Designing a minibinder for a bacterial SnoaL-like domain-containing protein

Target sequence: MTVRHPMLTWLLAASALLMSGICRAEIPLEATQTLDKLHGYAASADWDNYFALYTEDAHFIGTDATENWNMQEFSAYARPTKGWHYTLVSRQLQQHGEVIVFDEHLSSKSYGNCRGTGTLVLTPGGWKILQYHLSFPIPNAMAKRITAQISAASQKE

Starting binder sequence: NDEDDFDEREARKDRIRKLFMKGVRAILKAKKAAEEEVKRNGSEEAKKLIKALEEIEKLMSKFFQAAQNQ

In silico complex, binder last:
């Protein structure tokens, strides 16, 4: 213990704090805020602000295999609705330069457990969504039964 | 039975949703072509078509909203 050298003690503490910040990759707060705003704007059907969170060339990939929509198509789908309500359960983001990929677990009153995955890109207007993919996670133990039911339903059509 | 009724309603909603999106894609394709015509020569007929396609989309959206609330 170096009680005789308090300035050295402060310098070592300051250095440790700086090294901790330098050694950790911090997810920009804006990236998390963009995804929080996405669900908030969808819940209030604030479509102008909702779509402002996407890049112009973004795509929404829905739960149905036929759904890979550009922003004009997705906007035409969304705007007549009264909104969507998803509650965040957990979220993981990974930054790779000017790209952030994310995986979020959501809860829906209608569908239960949902997953949102996708990509944010840094633009002059901030972090924006390039892709959002919504899916219904299938437990491995149920996968064969569920896929057999899907196959049978498709054959009835 | 109740499960068959539920499945039939969900299938109907899905068919209407798919028809709506097919119509949206057709409208967007036609609008893009009309916008290219305006860019090429300033066509007033193409400008009027763009406005008409926008009105058709609004009517389709009202019907879709009503159908999905069933």
């Amino acid at each position: 213990m170096t009680v005789r050298h308090p300035m050295l003690t402060w310098l070592l503490a300051a250095s440790a704090l700086l090294m901790s910040g330098i050694c950790r990759a911090e997810i920009p707060l804006e990236a998390t805020q963009t995804l929080d705003k996405l669900h908030g704007y969808a819940a209030s059907a604030d479509w102008d602000n909702y779509f402002a969170l996407y890049t112009e060339d973004a795509h929404f990939i829905g739960t149905d295999a036929t759904e890979n929509w550009n922003m004009q198509e997705f906007s035409a789908y969304a705007r007549p609705t009264k909104g969507w309500h998803y509650t965040l359960v957990s979220r993981q983001l990974q930054q790779h330069g000017e790209v952030i990929v994310f995986d979020e677990h959501l809860s829906s009153k209608s569908y239960g457990n949902c997953r949102g995955t996708g990509t944010l890109v840094l633009t002059p207007g901030g972090w924006k969504i390039l892709q959002y993919h919504l899916s219904f996670p299938i437990p491995n133990a149920m996968a064969k039964r569920i896929t057999a039911q899907i196959s049978a339903a498709s054959q009835k059509e | 039975n109740d499960e068959d009724d539920f499945d039939e309603r969900e299938a109907r909603k899905d068919r209407i949703r798919k028809l709506f999106m097919k119509g949206v894609r057709a409208i967007l394709k036609a609008k893009k072509a009309a916008e290219e015509e305006v860019k090429r020569n300033g066509s007033e007929e193409a400008k009027k078509l763009i406005k008409a396609l926008e009105e058709i989309e609004k009517l389709m959206s009202k019907f879709f909203q009503a159908a999905q609330n069933q």

All structures and effects described here are computed, with each outcome coming from a comparison of predicted interfaces rather than from a measurement.

1. Q: What happens when the binder's leucine 28 goes to alanine and its asparagine 69 to lysine? A: The variant is predicted to bind more weakly than the starting design, which stays as the parent sequence. Leu28, in the binder's first helix, rests against the target's Gln72 and Glu73, and the much shorter alanine makes no lasting contact. In the second helix, Asn69 only grazes the target's Lys82, while Lys69 puts a positive charge next to that positive side chain. Lost packing and charge repulsion are both plausible costs, but this round cannot separate them.

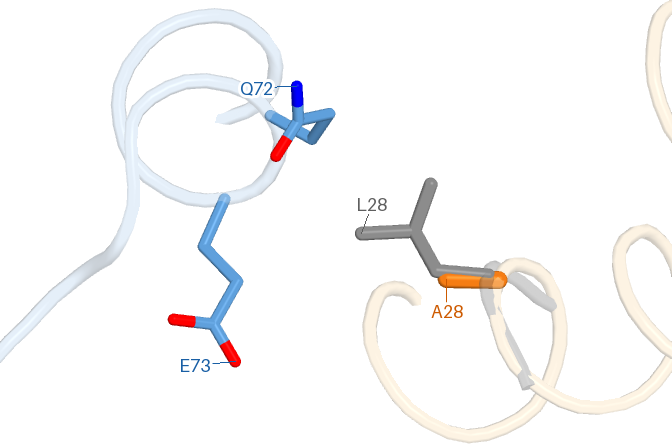
Leucine 28 to alanine near the target's Gln72 and Glu73, with the old side chain in gray, the new one in orange and target residues in blue. Dashes in these pictures mark polar contacts in a single prediction; only those that persist from model to model count as bonds in the text.

2. Q: How does the binder respond to phenylalanine 20 to arginine? A: Predicted binding is weaker, and the edit is dropped. Phe20, in the first helix, lies against the target's Ala76. Arginine hydrogen-bonds to the backbone of the target's Ala76 and Tyr77 and leans on Tyr77, which sounds like a good trade. Elsewhere, though, the binder's Phe64 loses its packing on Tyr77, and its Gln65 loses a hydrogen bond to the backbone of the target's Pro80. The new contacts seem to come at the second helix's expense.

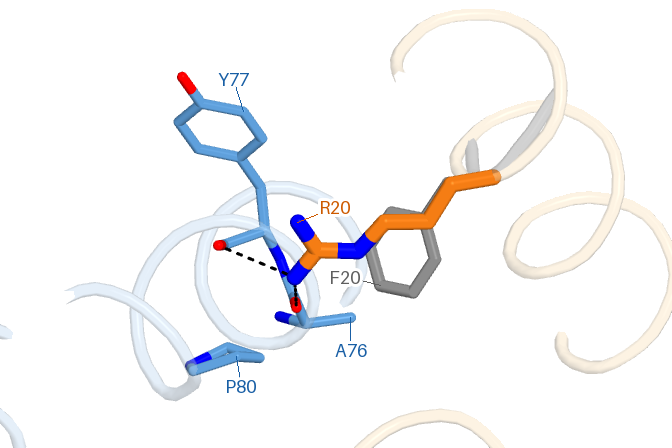
Phenylalanine 20 to arginine, with the target's Ala76, Tyr77 and Pro80.

3. Q: And phenylalanine 20 to methionine? A: This edit is predicted to destabilize the complex, so Phe20 stays. Methionine is hydrophobic too, but it is slim and flexible where phenylalanine is flat and rigid, and it forms no stable contact with the target. With the packing on the target's Ala76 gone, it appears that hydrophobicity alone is not enough here.

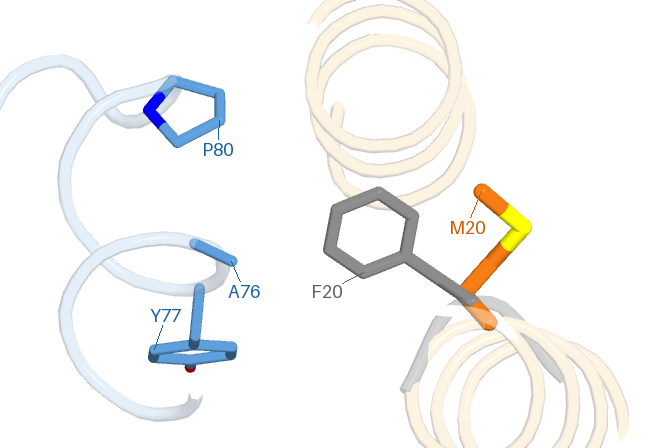
Phenylalanine 20 to methionine, shown beside Ala76, Tyr77 and Pro80 of the target.

4. Q: What comes of arginine 25 to tyrosine together with phenylalanine 64 to aspartate? A: The result is a large predicted loss, and the parent sequence is unchanged. Arg25, in the first helix, lies along the target's Glu73 and forms a salt bridge with it. Phe64, in the second, covers the target's Tyr77 and Pro80. The variant cannot be placed reliably on the target, so its contacts are unknown. Tyrosine cannot make the salt bridge, and aspartate brings a charge to what was a nonpolar contact; either could be responsible.

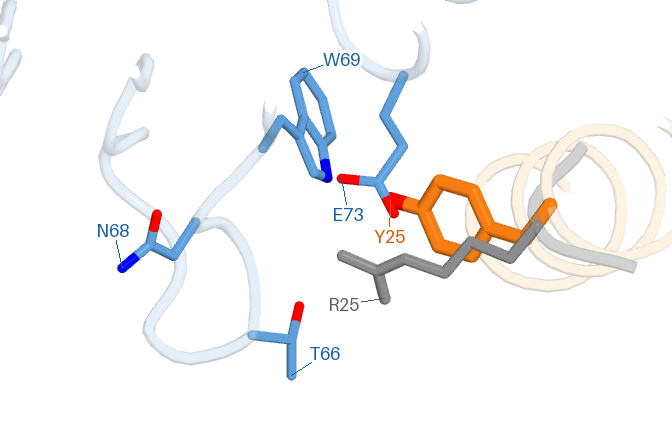
Arginine 25 to tyrosine, with the variant overlaid on the parent's pose near the target's Thr66, Asn68, Trp69 and Glu73.

5. Q: What is the effect of glutamine 65 to lysine? A: The binder is predicted to bind more tightly, and Lys65 joins the parent sequence. In the second helix, Gln65 both touches the target's Pro80 and hydrogen-bonds to its backbone. Lysine keeps the packing, as its long carbon chain is suited to a proline ring, but gives up the hydrogen bond. That bond is apparently dispensable, although the contacts do not explain the gain.

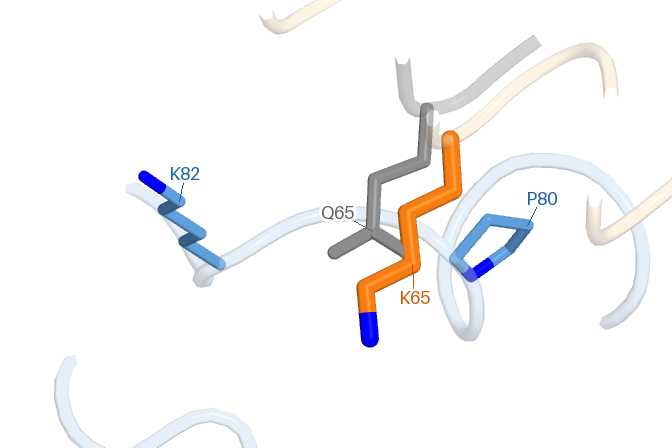
Glutamine 65 to lysine, with the target's Pro80 and Lys82.

6. Q: How does serine 61 to methionine fare? A: Predicted binding is much weaker, and the edit is not kept. In the current parent sequence, Ser61 in the second helix only brushes the target's Pro80, whereas methionine settles against it. A fuller contact thus accompanies a poorer outcome. The larger side chain may be hard to accommodate among its present neighbors, but the contacts do not show why.

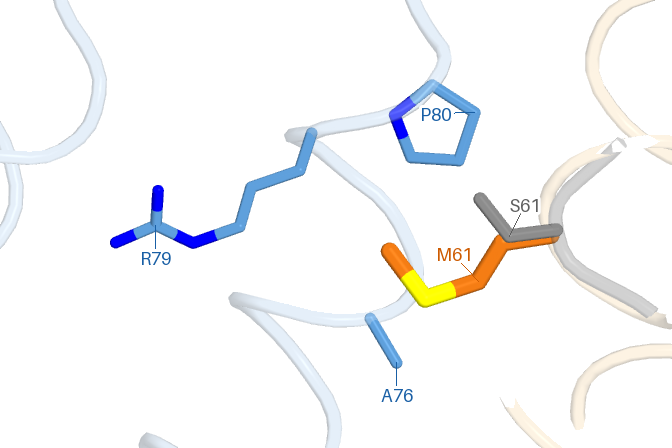
Serine 61 to methionine, with the target's Ala76, Arg79 and Pro80.

7. Q: What about lysine 39 to arginine with glutamate 57 to leucine? A: Predicted binding is essentially unchanged, and neither edit is carried forward. Position 39, in the first helix, has no persistent contact with the target as either lysine or arginine. Glu57, in the second helix, skims the target's Ala76, and leucine does not maintain even that. The flat result fits two positions with little direct involvement, though opposing effects could also cancel.

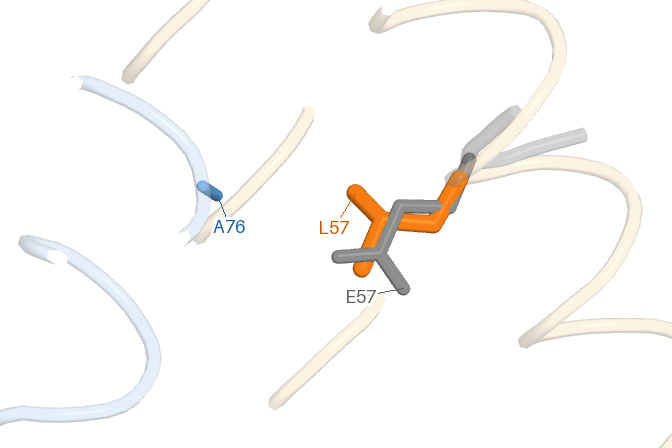
Glutamate 57 to leucine, near the target's Ala76.

8. Q: What happens when alanine 33 to valine accompanies serine 61 to methionine? A: The pair is expected to reduce affinity sharply, so the parent sequence stands. Position 33, in the first helix, stays clear of the target before and after. Met61 now spreads over the target's Ala76, Arg79 and Pro80, where serine just reaches Pro80. Since methionine alone gives a large predicted loss in round 6, it is the likelier cause, and neither valine nor the broader contact makes up for it.

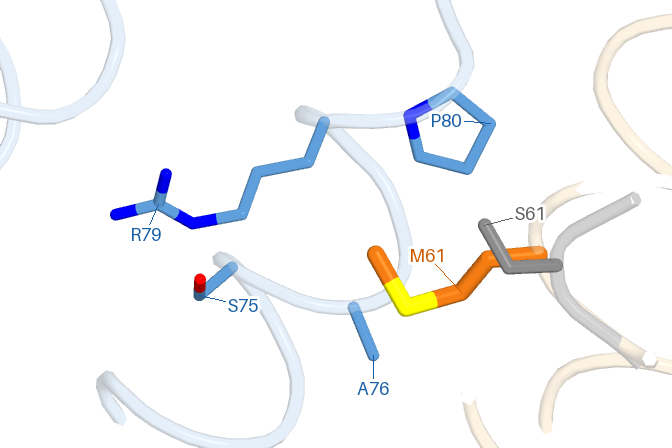
Serine 61 to methionine, beside the target's Ser75, Ala76, Arg79 and Pro80.

9. Q: Where does phenylalanine 20 to histidine lead? A: It leads to a predicted loss, and phenylalanine is retained. Histidine keeps a flat ring but is smaller and more polar, and the packing on the target's Ala76 dwindles to a faint touch. It probably gives up nonpolar contact without finding a hydrogen bond in return.

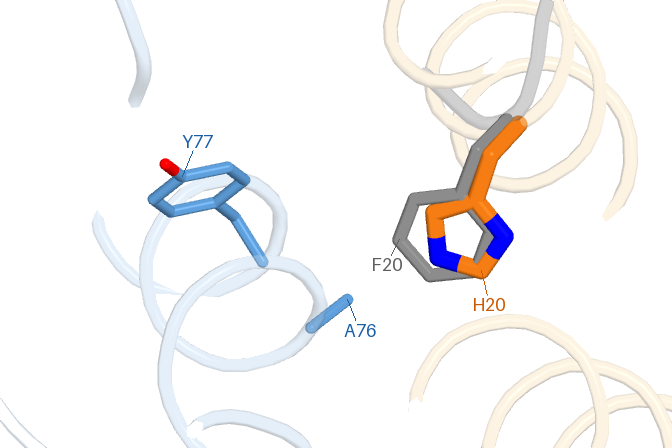
Phenylalanine 20 to histidine, with the target's Ala76 and Tyr77.

10. Q: How do lysine 18 to tyrosine and phenylalanine 20 to leucine do together? A: The variant is predicted to bind far more weakly and is set aside. Lys18, in the first helix, forms a salt bridge with the target's Asp64 and rests on Thr66, both in a loop. Tyrosine removes that charge, while leucine takes away the ring that lies on the target's Ala76. No trustworthy arrangement of the complex emerges, so there are no new contacts to inspect, and the loss cannot be pinned on either edit.

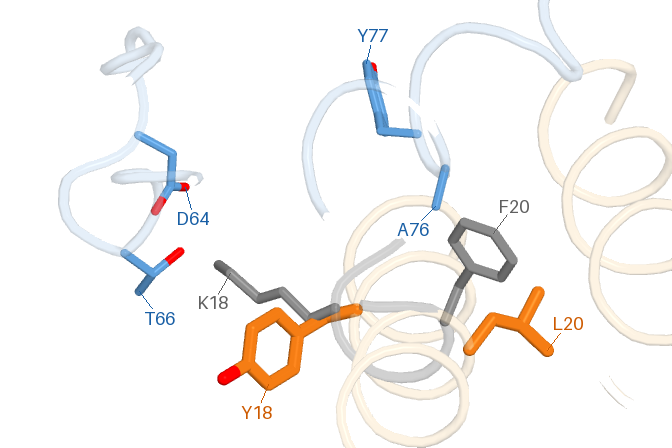
Lysine 18 to tyrosine and phenylalanine 20 to leucine, overlaid on the parent's pose with the target's Asp64, Thr66, Ala76 and Tyr77.

11. Q: What does serine 61 to asparagine do? A: It is predicted to destabilize the complex greatly, and Ser61 remains. Like methionine, asparagine turns serine's glancing contact with the target's Pro80 into real packing. A polar and a nonpolar replacement have now both fared badly, which suggests that this parent sequence tolerates extra bulk poorly at position 61.

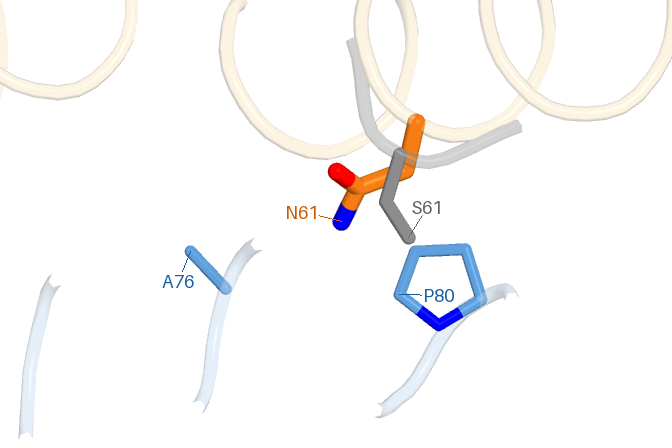
Serine 61 to asparagine, with the target's Ala76 and Pro80.

12. Q: What follows from aspartate 4 to glutamate? A: Predicted affinity stays about level, and the edit is not adopted. This position lies near the start of the first helix, and neither side chain engages the target. Adding one carbon while keeping the negative charge would be expected to matter little so far from the interface.

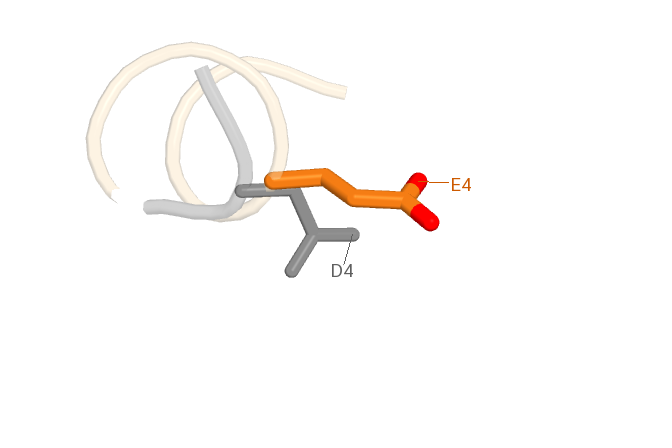
Aspartate 4 to glutamate, with no target residue near enough to be drawn.

13. Q: What happens when phenylalanine 20 to histidine is combined with serine 61 to methionine? A: Together they are expected to enhance affinity, and both enter the parent sequence. In place of phenylalanine's packing, His20 hydrogen-bonds to the backbone of the target's Ala76, a bond it lacks in round 9. Met61 covers the target's Ala76, Arg79 and Pro80, well beyond serine's reach. Each edit alone is a predicted loss on this same parent sequence, so the gain belongs to the pair. Both residues meet Ala76, from different helices. One reading is that the smaller ring leaves room for methionine, which in turn helps hold histidine where it can bond.

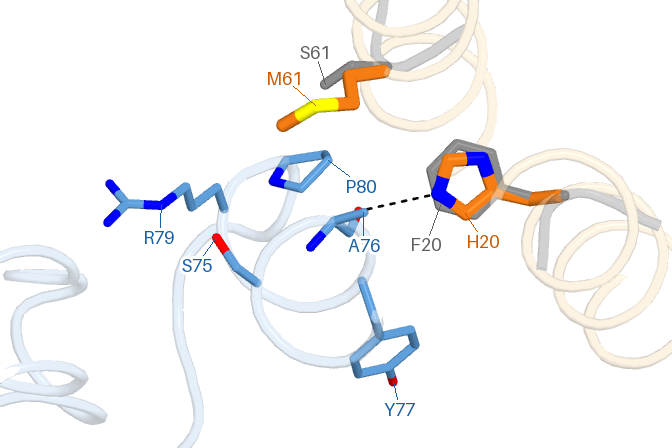
Serine 61 to methionine and phenylalanine 20 to histidine, with the target's Ser75, Ala76, Tyr77, Arg79 and Pro80.

14. Q: What is the result of lysine 65 to proline? A: Predicted binding is far weaker, so lysine stays. Lys65 lies against the target's Pro80, and the proline variant finds no dependable position on the target. Proline lacks the backbone hydrogen that a helix needs and restricts the chain's geometry. It may therefore distort the end of the second helix, which also carries the binder's Met61 and Phe64.

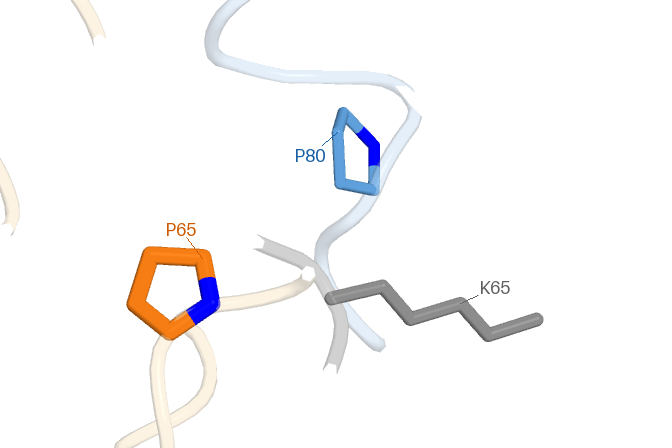
Lysine 65 to proline, overlaid on the parent's pose beside the target's Pro80.

15. Q: How does glutamate 57 to leucine fare by itself? A: It brings a predicted gain and is carried forward. Both side chains make only marginal contact with the target's Ala76, so the contacts offer no clear explanation. Leucine favors helices and may make a better nonpolar neighbor for the binder's Met61, one turn away. Round 7 includes this edit with no overall change, but there it comes with Arg39 and without His20 and Met61, so context may matter.

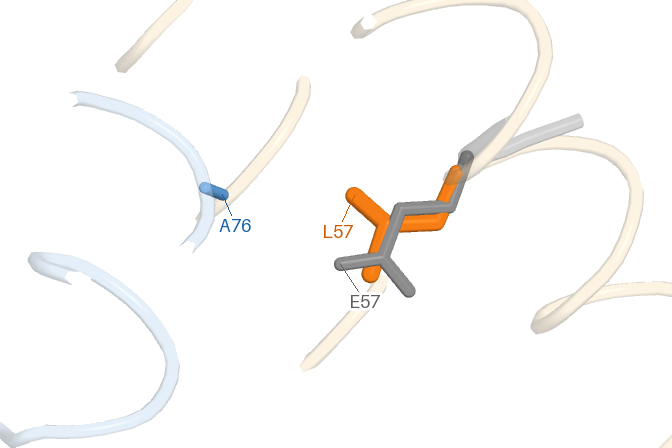
Glutamate 57 to leucine, shown with Ala76 of the target.

16. Q: What comes of arginine 25 to glycine? A: The edit is expected to reduce affinity and is discarded. Arg25 packs along the target's Glu73 and pairs with its negative charge, while glycine has no side chain and loses both interactions. Glycine may also loosen the first helix. As with the tyrosine variant in round 4, the result is consistent with a useful salt bridge here.

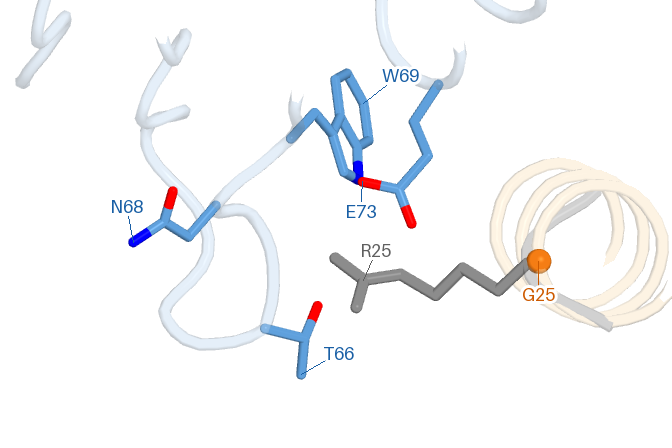
Arginine 25 to glycine, with the target's Thr66, Asn68, Trp69 and Glu73.

The best design overall is the one from round 15. It carries phenylalanine 20 to histidine, glutamate 57 to leucine, serine 61 to methionine and glutamine 65 to lysine. It is predicted to bind much more tightly than the starting design, and its interface is modelled with confidence.

Final binder sequence: NDEDDFDEREARKDRIRKLHMKGVRAILKAKKAAEEEVKRNGSEEAKKLIKALEEILKLMMKFFKAAQNQ

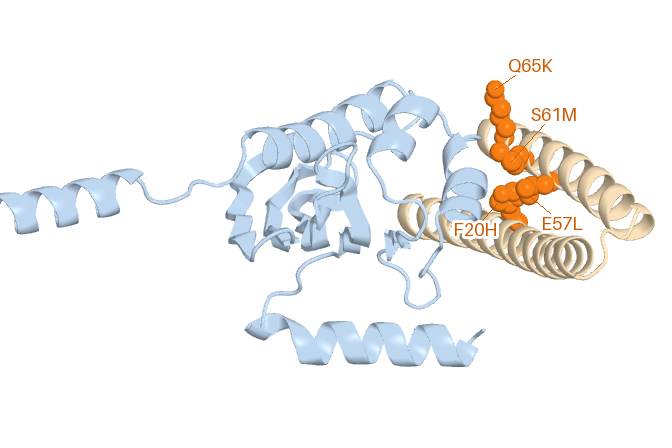
The whole final complex, with the target in pale blue, the binder in pale orange and the side chains that differ from the start as orange spheres.

So what does this target want? The predictions favor a nonpolar center flanked by positive charges. The binder's Met21 lies on the target's Trp69, Glu73 and Tyr77, Val24 on Glu73 and Ala76, Leu28 on Gln72 and Glu73, and Phe64 on Tyr77 and Pro80. Around them, the binder's Arg17, Lys18 and Arg25 pair with the target's Glu67, Asp64 and Glu73, respectively. Of these positions, only 25 is edited alone, so the case for the others rests on modelled contacts and, for some, paired edits. The binder's Asp14 remains near the like charges of the target's Asp64 and Glu157, and whether changing it would help is untested.

Near the target's Ala76 and Pro80, the predictions favor choosing binder positions 20 and 61 together. Phenylalanine goes with a small serine, but a hydrogen-bonding histidine with a long, nonpolar methionine does better. In that setting they also favor leucine at 57 and a lysine at 65 that reaches Pro80. They argue against making only half of that paired change, putting proline at 65, or stripping away the salt bridges and nonpolar packing. A lysine at 69, next to the target's Lys82, is also suspect, although it is never tried alone.